# Designing a minibinder against baculoviral IAP repeat-containing protein 5-like

The target is baculoviral IAP repeat-containing protein 5-like.

Target sequence: MSEVPSRSSDKLLDYGRMYRLERRLETFKDWPFLEDCKCTPERMALAGFVHCPSESEPDVACCFFCLKELEGWEPDDDPWYEHAKRSPHCGFLNMKKDFDTLLATEFFKLEQQRLCIYIRKIGGQKIAQFREEVEQTRRNLQTLFSIAQYKDHSQPSPP

Starting binder sequence: MSEKSKLLKDLMDIAIDILIFLDARLQIAKKSGDKEMESITKSLMNIIFKIYFDLESKYLKENQ

Predicted complex (target, then binder):
């Protein structure tokens, strides 16, 4: 894998397009629930979700704003209800106006909220990664001490 | 992508890293009840937010 590392700004820019319903709807091409269900692509998109499938989980959906990921969808699940139940303070769900009627000041307040959510998620991931690296270093040092003590006790003095 | 666009994205990434750091400091100030540090940190974050969105606007305009 020799690709350029993912930039933090790339996801922010990509999800910045997802205020528009049609952009969210486009992400559901391979969504498994098309008919005879409540969780259709149209209703998923209306609820603020984008499709985020993986190899093993074709039904992962993520809110572009609050970044909540939901999976294990069933045909009778109502996307708006499920989103609101799990993320009641989501700025998208609580918008009082259609996106096209927002004042510039209102839009920038939403964008500041969306950015805050993103930086907190990324920051938490970086902290967790750093903590794991510290713990692995601690384990490695413990192993080296054990090897050094074993070698010292089992090795005769050099000639 | 143009050199200007690459520079703008690099600066946006730097601004995001600064915001990540400031947000971590903000959470610490909130947990410790340090109202002065909380206020200072929020003010600094607001400055960086404005810088970020200015950079973003320039980046999007450059790539129209």
């Amino acid at each position: 894998m020799s690709e350029v590392p993912s930039r933090s700004s790339d996801k922010l820019l990509d999800y910045g397009r997802m205020y528009r319903l049609e952009r969210r709807l486009e992400t559901f091409k391979d969504w498994p629930f098309l008919e005879d269900c409540k969780c259709t692509p149209e209703r998923m998109a209306l609820a603020g979700f984008v499709h985020c499938p993986s190899e093993s989980e074709p039904d992962v959906a993520c809110c572009f704003f609050c970044l909540k990921e939901l999976e294990g969808w069933e045909p009778d699940d109502d996307p708006w209800y499920e989103h609101a139940k799990r993320s009641p303070h989501c700025g998208f769900l609580n918008m009082k106006k259609d996106f096209d009627t927002l004042l510039a000041t209102e839009f920038f307040k939403l964008e500041q909220q969306r950015l805050c959510i993103y930086i907190r998620k990324i920051g938490g991931q970086k902290i967790a990664q750093f903590r794991e690296e510290v713990e692995q270093t601690r384990r490695n040092l413990q192993t080296l001490f054990s090897i050094a003590q074993y070698k010292d006790h089992s090795q005769p003095s050099p000639p | 992508m143009s050199e200007k666009s690459k520079l703008l994205k690099d600066l946006m990434d730097i601004a995001i890293d600064i915001l990540i750091f400031l947000d971590a400091r903000l959470q610490i100030a909130k947990k410790s009840g340090d109202k002065e540090m909380e206020s200072i940190t929020k003010s600094l974050m607001n400055i960086i937010f404005k810088i970020y969105f200015d950079l973003e606007s320039k980046y999007l305009k450059e790539n129209q």

All structures and outcomes here come from computer prediction, and no binding has been measured in the laboratory.

## 1. What happens with phenylalanine in place of the binder's Tyr52?

The design ranks worse than the starting binder, which remains the running best. Both rings, on the binder's second helix, lie against the target's Leu12 and Leu115. Elsewhere, the binder's Phe53 gains the target's Phe108, while its Met12 and Tyr59 lose the target's Ser9 and Leu13, respectively. Removing the hydroxyl may subtly reseat the binder, though the local contacts show no cause.

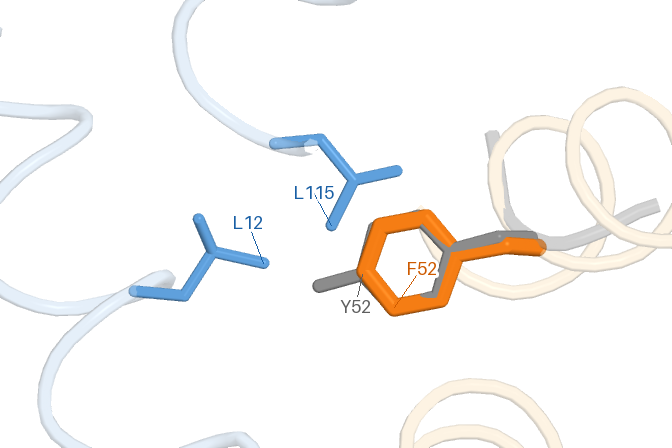
Phenylalanine in place of binder Tyr52 beside target Leu12 and Leu115, with the old side chain gray, the new one orange and the target's residues blue. Here and below, any dashes link polar atoms that lie close in one sampled model; some don't hold up in repeat predictions, and the text doesn't count them.

## 2. How does phenylalanine in place of the binder's Leu60 fare?

It ranks worse and is dropped. Leu60, near the end of the second helix, only grazes the target's Leu13, whereas the larger ring rests against it. Added hydrophobic contact usually looks attractive, so the contacts leave this result unexplained.

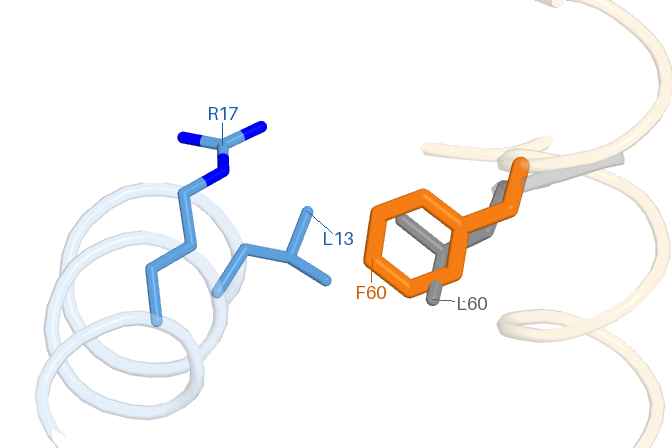
Phenylalanine in place of binder Leu60, with target Leu13 and Arg17.

## 3. What comes of threonine in place of the binder's Phe53?

This design ranks far worse, and phenylalanine stays. Its ring reaches from the second helix across the target's Glu111, Gln112 and Leu115, while threonine merely brushes the target's Phe108. Other contacts rearrange, including a new salt bridge from binder Asp17 to target Lys126. A short, polar side chain probably cannot cover the surface that the ring buries.

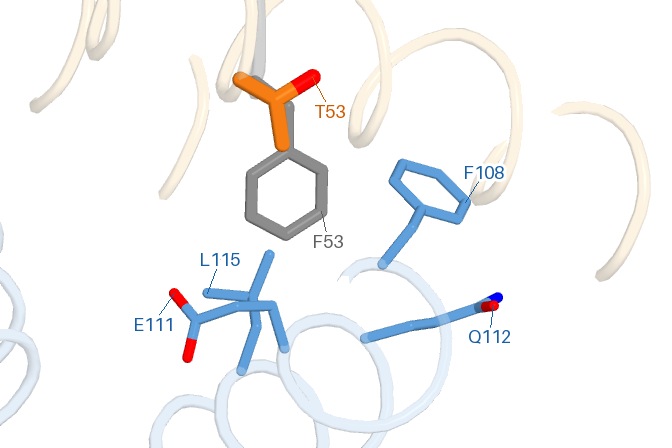
Threonine in place of binder Phe53, with target Phe108, Glu111, Gln112 and Leu115.

## 4. What follows from arginine in place of the binder's Met12, leucine in place of Asp13 and methionine in place of Phe49?

The result ranks far worse, with no reliable placement on the target, and is discarded. In the running best, the binder's Met12 sits against the target's Ser9 and Leu13, and its Phe49 against the target's Gln112, Leu115 and Cys116. The binder's Asp13, on the first helix, forms a salt bridge with target Arg7 and hydrogen bonds with target Ser9, which leucine's side chain cannot do. Any of the three substitutions could be responsible.

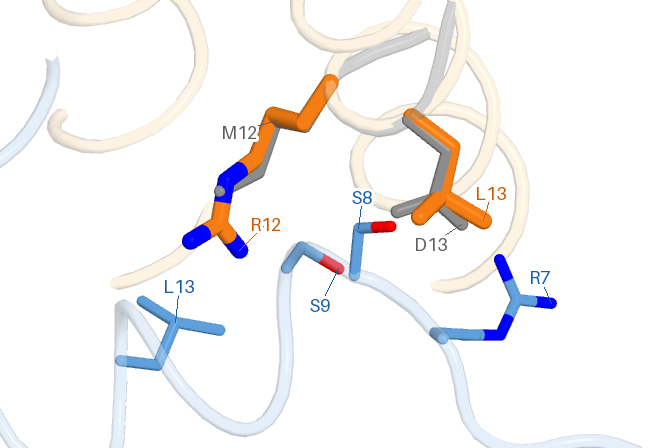
Leucine in place of binder Asp13 and arginine in place of Met12, laid onto the earlier design's pose, with target Arg7, Ser8, Ser9 and Leu13.

## 5. What does leucine in place of the binder's Asn46 do?

The ranking stays about the same, so the running best keeps asparagine. Asn46, on the second helix, hydrogen bonds to the target's Gln112, which leucine hardly reaches. That bond seems to contribute little, perhaps because water can satisfy the same polar groups.

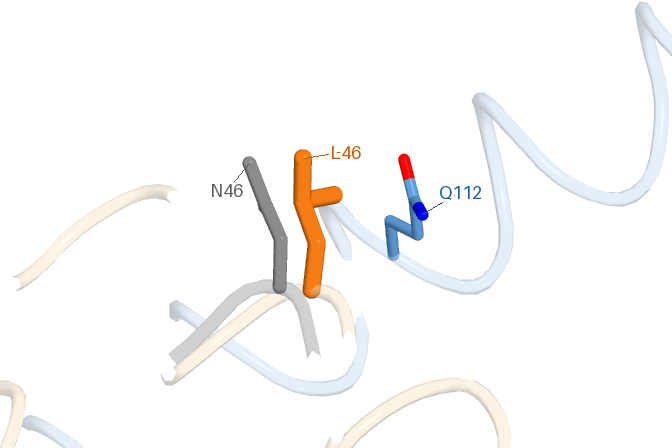
Leucine in place of binder Asn46, with target Gln112.

## 6. What happens with asparagine in place of the binder's Phe49?

The design ranks far worse and is set aside, as the prediction no longer settles on a convincing complex. Phe49 covers the target's Gln112, Leu115 and Cys116 from the second helix. A small polar amide is a poor match for this largely nonpolar patch, which suggests that the position needs a hydrophobic side chain.

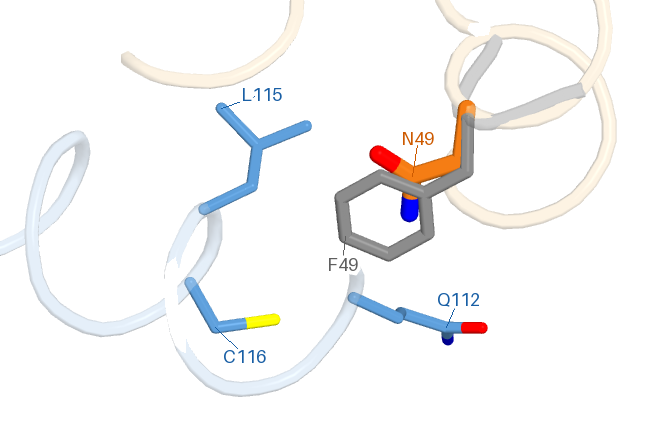
Asparagine in place of binder Phe49, laid onto the earlier design's pose, with target Gln112, Leu115 and Cys116.

## 7. What comes of leucine in place of the binder's Lys9, isoleucine in place of Phe49 and lysine in place of Glu56?

Together they rank better, and this design becomes the running best. On the first helix, Leu9 keeps the contact with the target's Arg7 without setting a positive charge beside it, though it gives up lysine's salt bridge to the target's Asp10. Ile49 remains hydrophobic but covers only the target's Leu115, and the binder's Phe53 now also reaches the target's Phe108.

On the second helix, Glu56 faces the like charge of the target's Glu111. Lys56 forms a salt bridge with it and still touches the target's Leu13, although it lies near the target's positive Arg114. Better charge matching is a plausible explanation, but no single substitution can be credited.

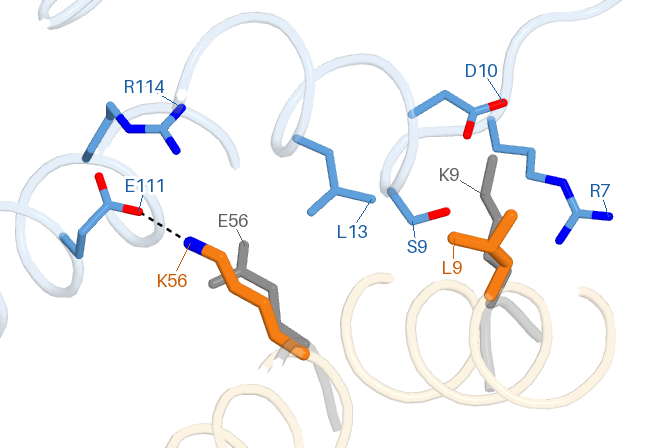
Leucine in place of binder Lys9 and lysine in place of Glu56, with target Arg7, Ser9, Asp10, Leu13, Glu111 and Arg114.

## 8. How do leucine in place of the binder's Lys4, alanine in place of Ser32 and glutamate in place of Lys56 fare?

They rank far worse, and none is kept. Positions 4 and 32 have no lasting contact with the target before or after. Glutamate at 56 loses the target's Leu13 and the salt bridge to its Glu111. The binder also shifts, and its Asp23 and Tyr52 stop packing against the target's Arg120 and Leu115, respectively. The charge reversal is the likeliest cause, though it is not tested alone.

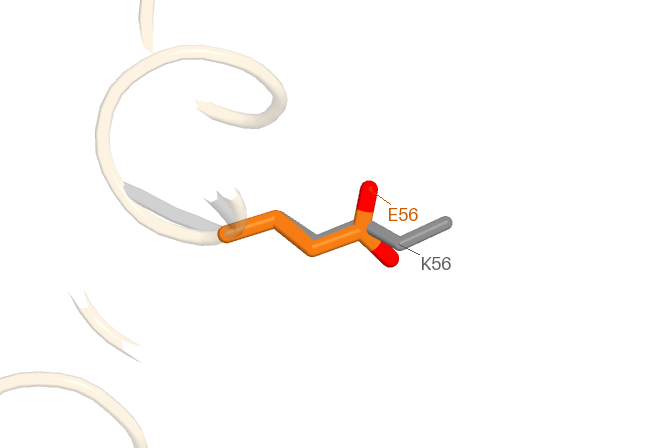
Glutamate in place of binder Lys56, with the old binder laid onto the new pose and no target residue near enough to draw.

## 9. What follows from isoleucine in place of the binder's Ala24, phenylalanine in place of Ile49 and glutamine in place of Lys58?

This design ranks about level with the running best and is not adopted. Unlike alanine, Ile24 reaches from the first helix to the target's Gly123 and Ile127. Phe49 adds the target's Cys116 to the contact with Leu115, and position 58 stays clear of the target. The extra packing brings no net gain, so the substitutions may either matter little or offset one another.

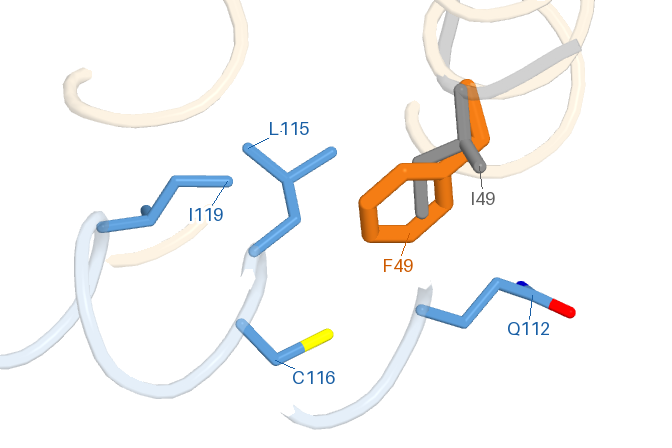
Phenylalanine in place of binder Ile49, with target Gln112, Leu115, Cys116 and Ile119.

## 10. What happens with tyrosine in place of the binder's Leu9, tyrosine in place of Met12 and leucine in place of Tyr52?

The combination ranks far worse and is dropped. Each position keeps its target partners: Arg7 for position 9, Ser9 and Leu13 for position 12, and Leu115 for position 52. The binder's Lys56 loses the target's Leu13, while its Asp17 gains a hydrogen bond to the target's Ser8. These modest changes hardly explain so large a fall, though the new side chains may fit less comfortably.

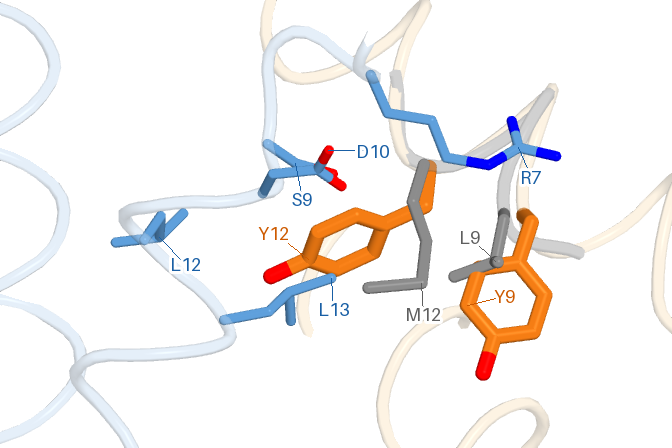
Tyrosines in place of binder Leu9 and Met12, with target Arg7, Ser9, Asp10, Leu12 and Leu13.

## 11. What comes of isoleucine in place of the binder's Lys6, lysine in place of Gln27 and tyrosine in place of Lys56?

The design ranks far worse, leaving the running best unchanged. Before and after, positions 6 and 27 only skim the target's Arg7 and Arg120, respectively. Tyr56 lies against the target's Phe108 and Glu111 and hydrogen bonds to the latter, but cannot keep lysine's salt bridge. The binder's Asp13 also loses its salt bridge to the target's Arg7. The lost charge pairs may outweigh the new packing, although the blame cannot be assigned to one substitution.

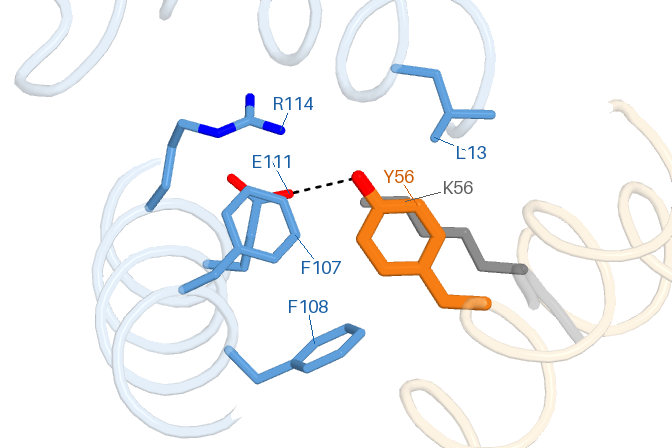
Tyrosine in place of binder Lys56, with target Leu13, Phe107, Phe108, Glu111 and Arg114.

## 12. How do glycine in place of the binder's Asp13, lysine in place of Leu19 and methionine in place of Lys56 fare?

They rank far worse and yield no dependable pose, so all are discarded. Glycine removes the carboxylate that engages the target's Arg7 and Ser9, and it tends to loosen helices. Lysine brings a charge to where Leu19 meets the target's nonpolar Ile119, and methionine cannot form a salt bridge with the target's Glu111. Each could plausibly contribute.

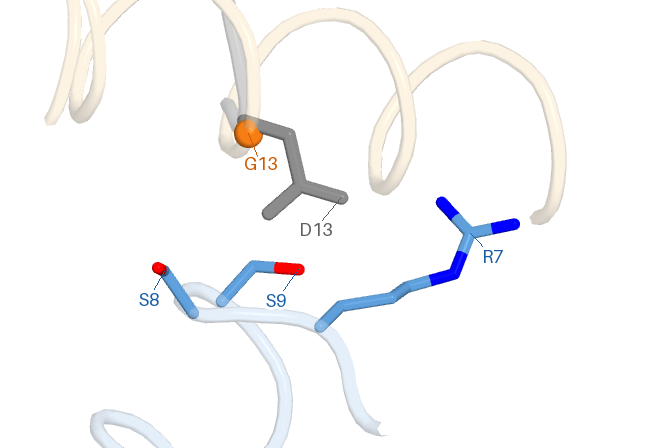
Glycine in place of binder Asp13, laid onto the earlier design's pose, with target Arg7, Ser8 and Ser9.

## 13. What does tryptophan in place of the binder's Asp10 do?

It ranks worse, so aspartate stays. The binder's Asp10 forms a salt bridge from the first helix to the target's Arg7, whereas tryptophan finds no stable partner. The binder's Met12 and Ile16 also lose the target's Ser9 and Ser8, respectively. The charge pair probably helps hold this stretch of the target against the helix.

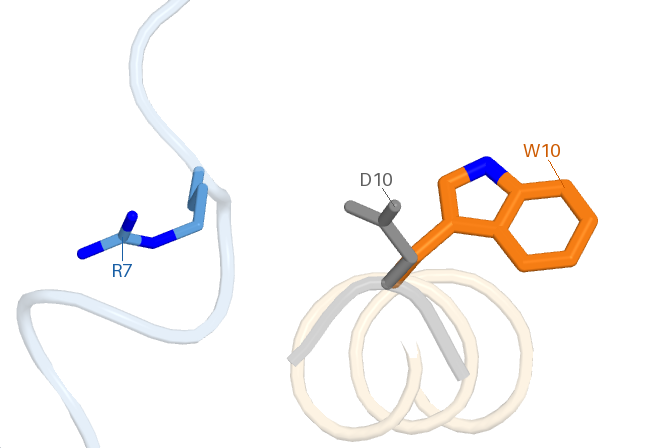
Tryptophan in place of binder Asp10, with target Arg7.

## 14. What happens with isoleucine in place of the binder's Ala24 on its own?

The design ranks better and takes over as the running best. Alanine makes no sustained contact, while isoleucine settles against the target's Gly123 and Ile127. Glycine leaves room on the target's helix, and the branched side chain probably fills it while meeting a nonpolar neighbor. In design 9, the other two substitutions apparently cancel this benefit, singly or together.

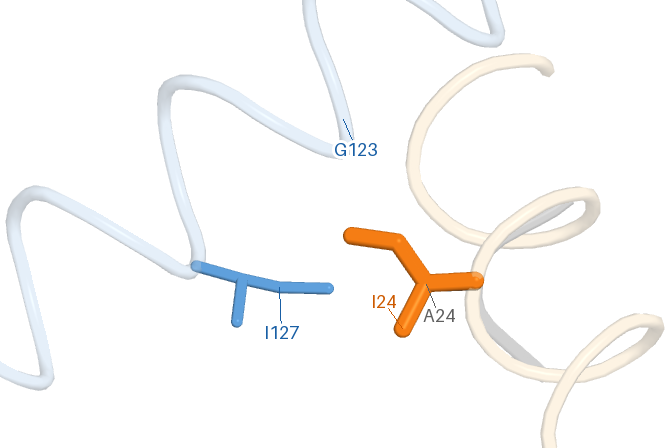
Isoleucine in place of binder Ala24, with target Gly123 and Ile127.

## 15. How does valine in place of the binder's Ile20 fare?

There is little change in rank, and isoleucine is retained. Valine is one carbon smaller but meets the same target residues from the first helix: Ile119, Ile122 and Lys126. Either branched hydrophobic side chain appears to cover this patch adequately.

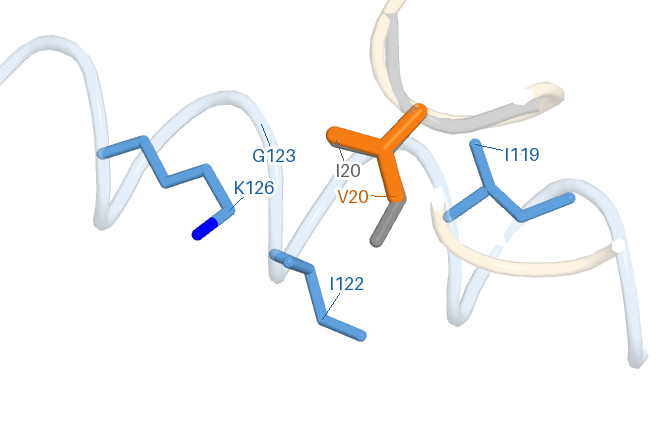
Valine in place of binder Ile20, with target Ile119, Ile122, Gly123 and Lys126.

## 16. What follows from glutamine in place of the binder's Leu11, alanine in place of Leu26 and alanine in place of Ser57?

The design ranks about the same and is not carried forward. None of these positions holds a contact with the target before or after, which probably explains the tolerance. The binder's Asp23 and Ile24 stop packing against the target's Arg120 and Ile127, respectively, without an evident cost.

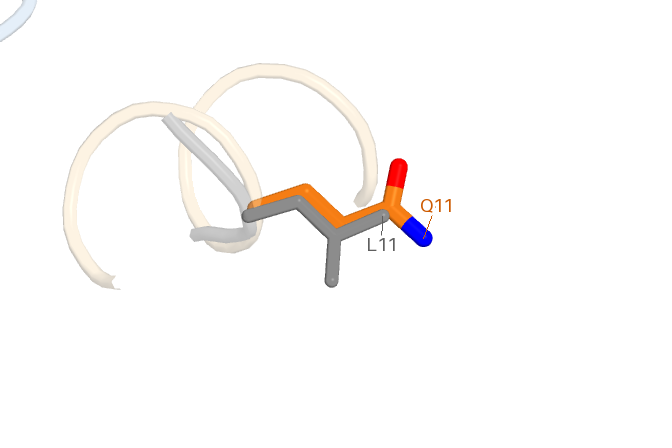
Glutamine in place of binder Leu11, with no target residue near enough to draw.

## 17. What happens with arginine in place of the binder's Met12 on its own?

It ranks far worse and is rejected, with no trustworthy pose predicted. Met12 nestles against the target's Ser9 and Leu13. Arginine probably forces a long, charged side chain into a spot suited to a flexible nonpolar one. This substitution could by itself account for design 4, so that design says little about its other two changes.

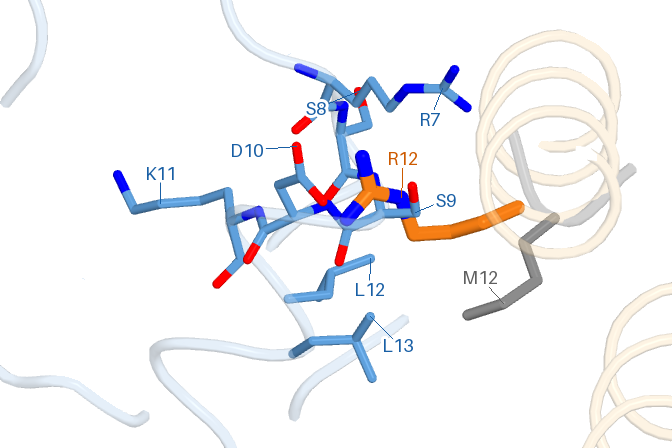
Arginine in place of binder Met12, laid onto the earlier design's pose, with target Arg7, Ser8, Ser9, Asp10, Lys11, Leu12 and Leu13.

## 18. What does tryptophan in place of the binder's Ile48 do?

The rank is essentially unchanged, and the running best stands. Although position 48 adjoins the binder's Ile49 on the second helix, neither isoleucine nor tryptophan there engages the target consistently. The added bulk seems to have nothing on the target to act on.

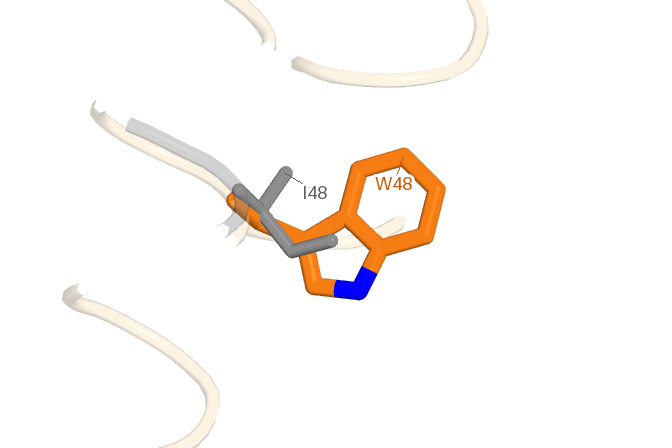
Tryptophan in place of binder Ile48, with no target residue near enough to draw.

## Which design is best overall?

Design 14 ranks far better than the start, and its interface is predicted with confidence. It carries leucine in place of Lys9, isoleucine in place of Ala24, isoleucine in place of Phe49 and lysine in place of Glu56.

Final binder sequence: MSEKSKLLLDLMDIAIDILIFLDIRLQIAKKSGDKEMESITKSLMNIIIKIYFDLKSKYLKENQ

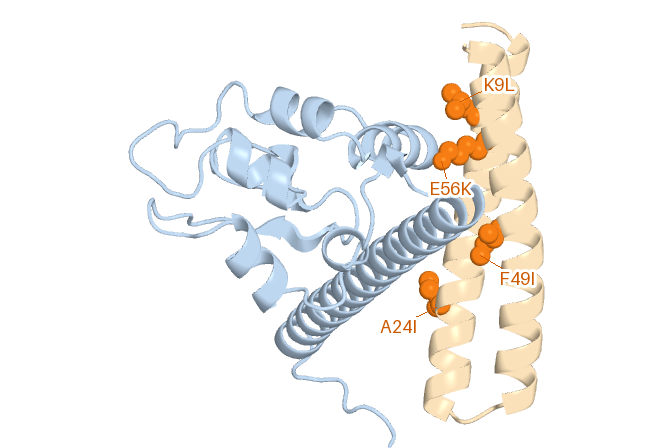
The whole final complex, with the target pale blue, the binder pale orange and the side chains that differ from the start as orange spheres.

## What does this target want from a binder?

The predictions favor hydrophobic cover along the target's helix from Phe108 to Ile127. The binder supplies it with a large ring at 53, a nonpolar side chain at 49, leucine at 19, isoleucine or valine at 20, and isoleucine at 24. Near the target's N-terminus, the predictions favor methionine at binder position 12, against the target's Ser9 and Leu13. Tyrosine is preferred to phenylalanine at binder position 52.

They also favor matched charges. The binder's Asp10 and Asp13 pair with the target's Arg7, its Asp23 with the target's Arg120, and its Lys56 with the target's Glu111. Of these, only Asp10 is tested alone, and the support for Asp13, Lys56, Leu9 and Leu19 comes from combined substitutions.

The predictions weigh against small polar residues at binder positions 49 and 53, arginine at 12, and giving up the salt bridges to the target's Arg7 and Glu111. Bulk alone is not favored either: a ring ranks worse at binder positions 10 and 60, and makes little difference at 48.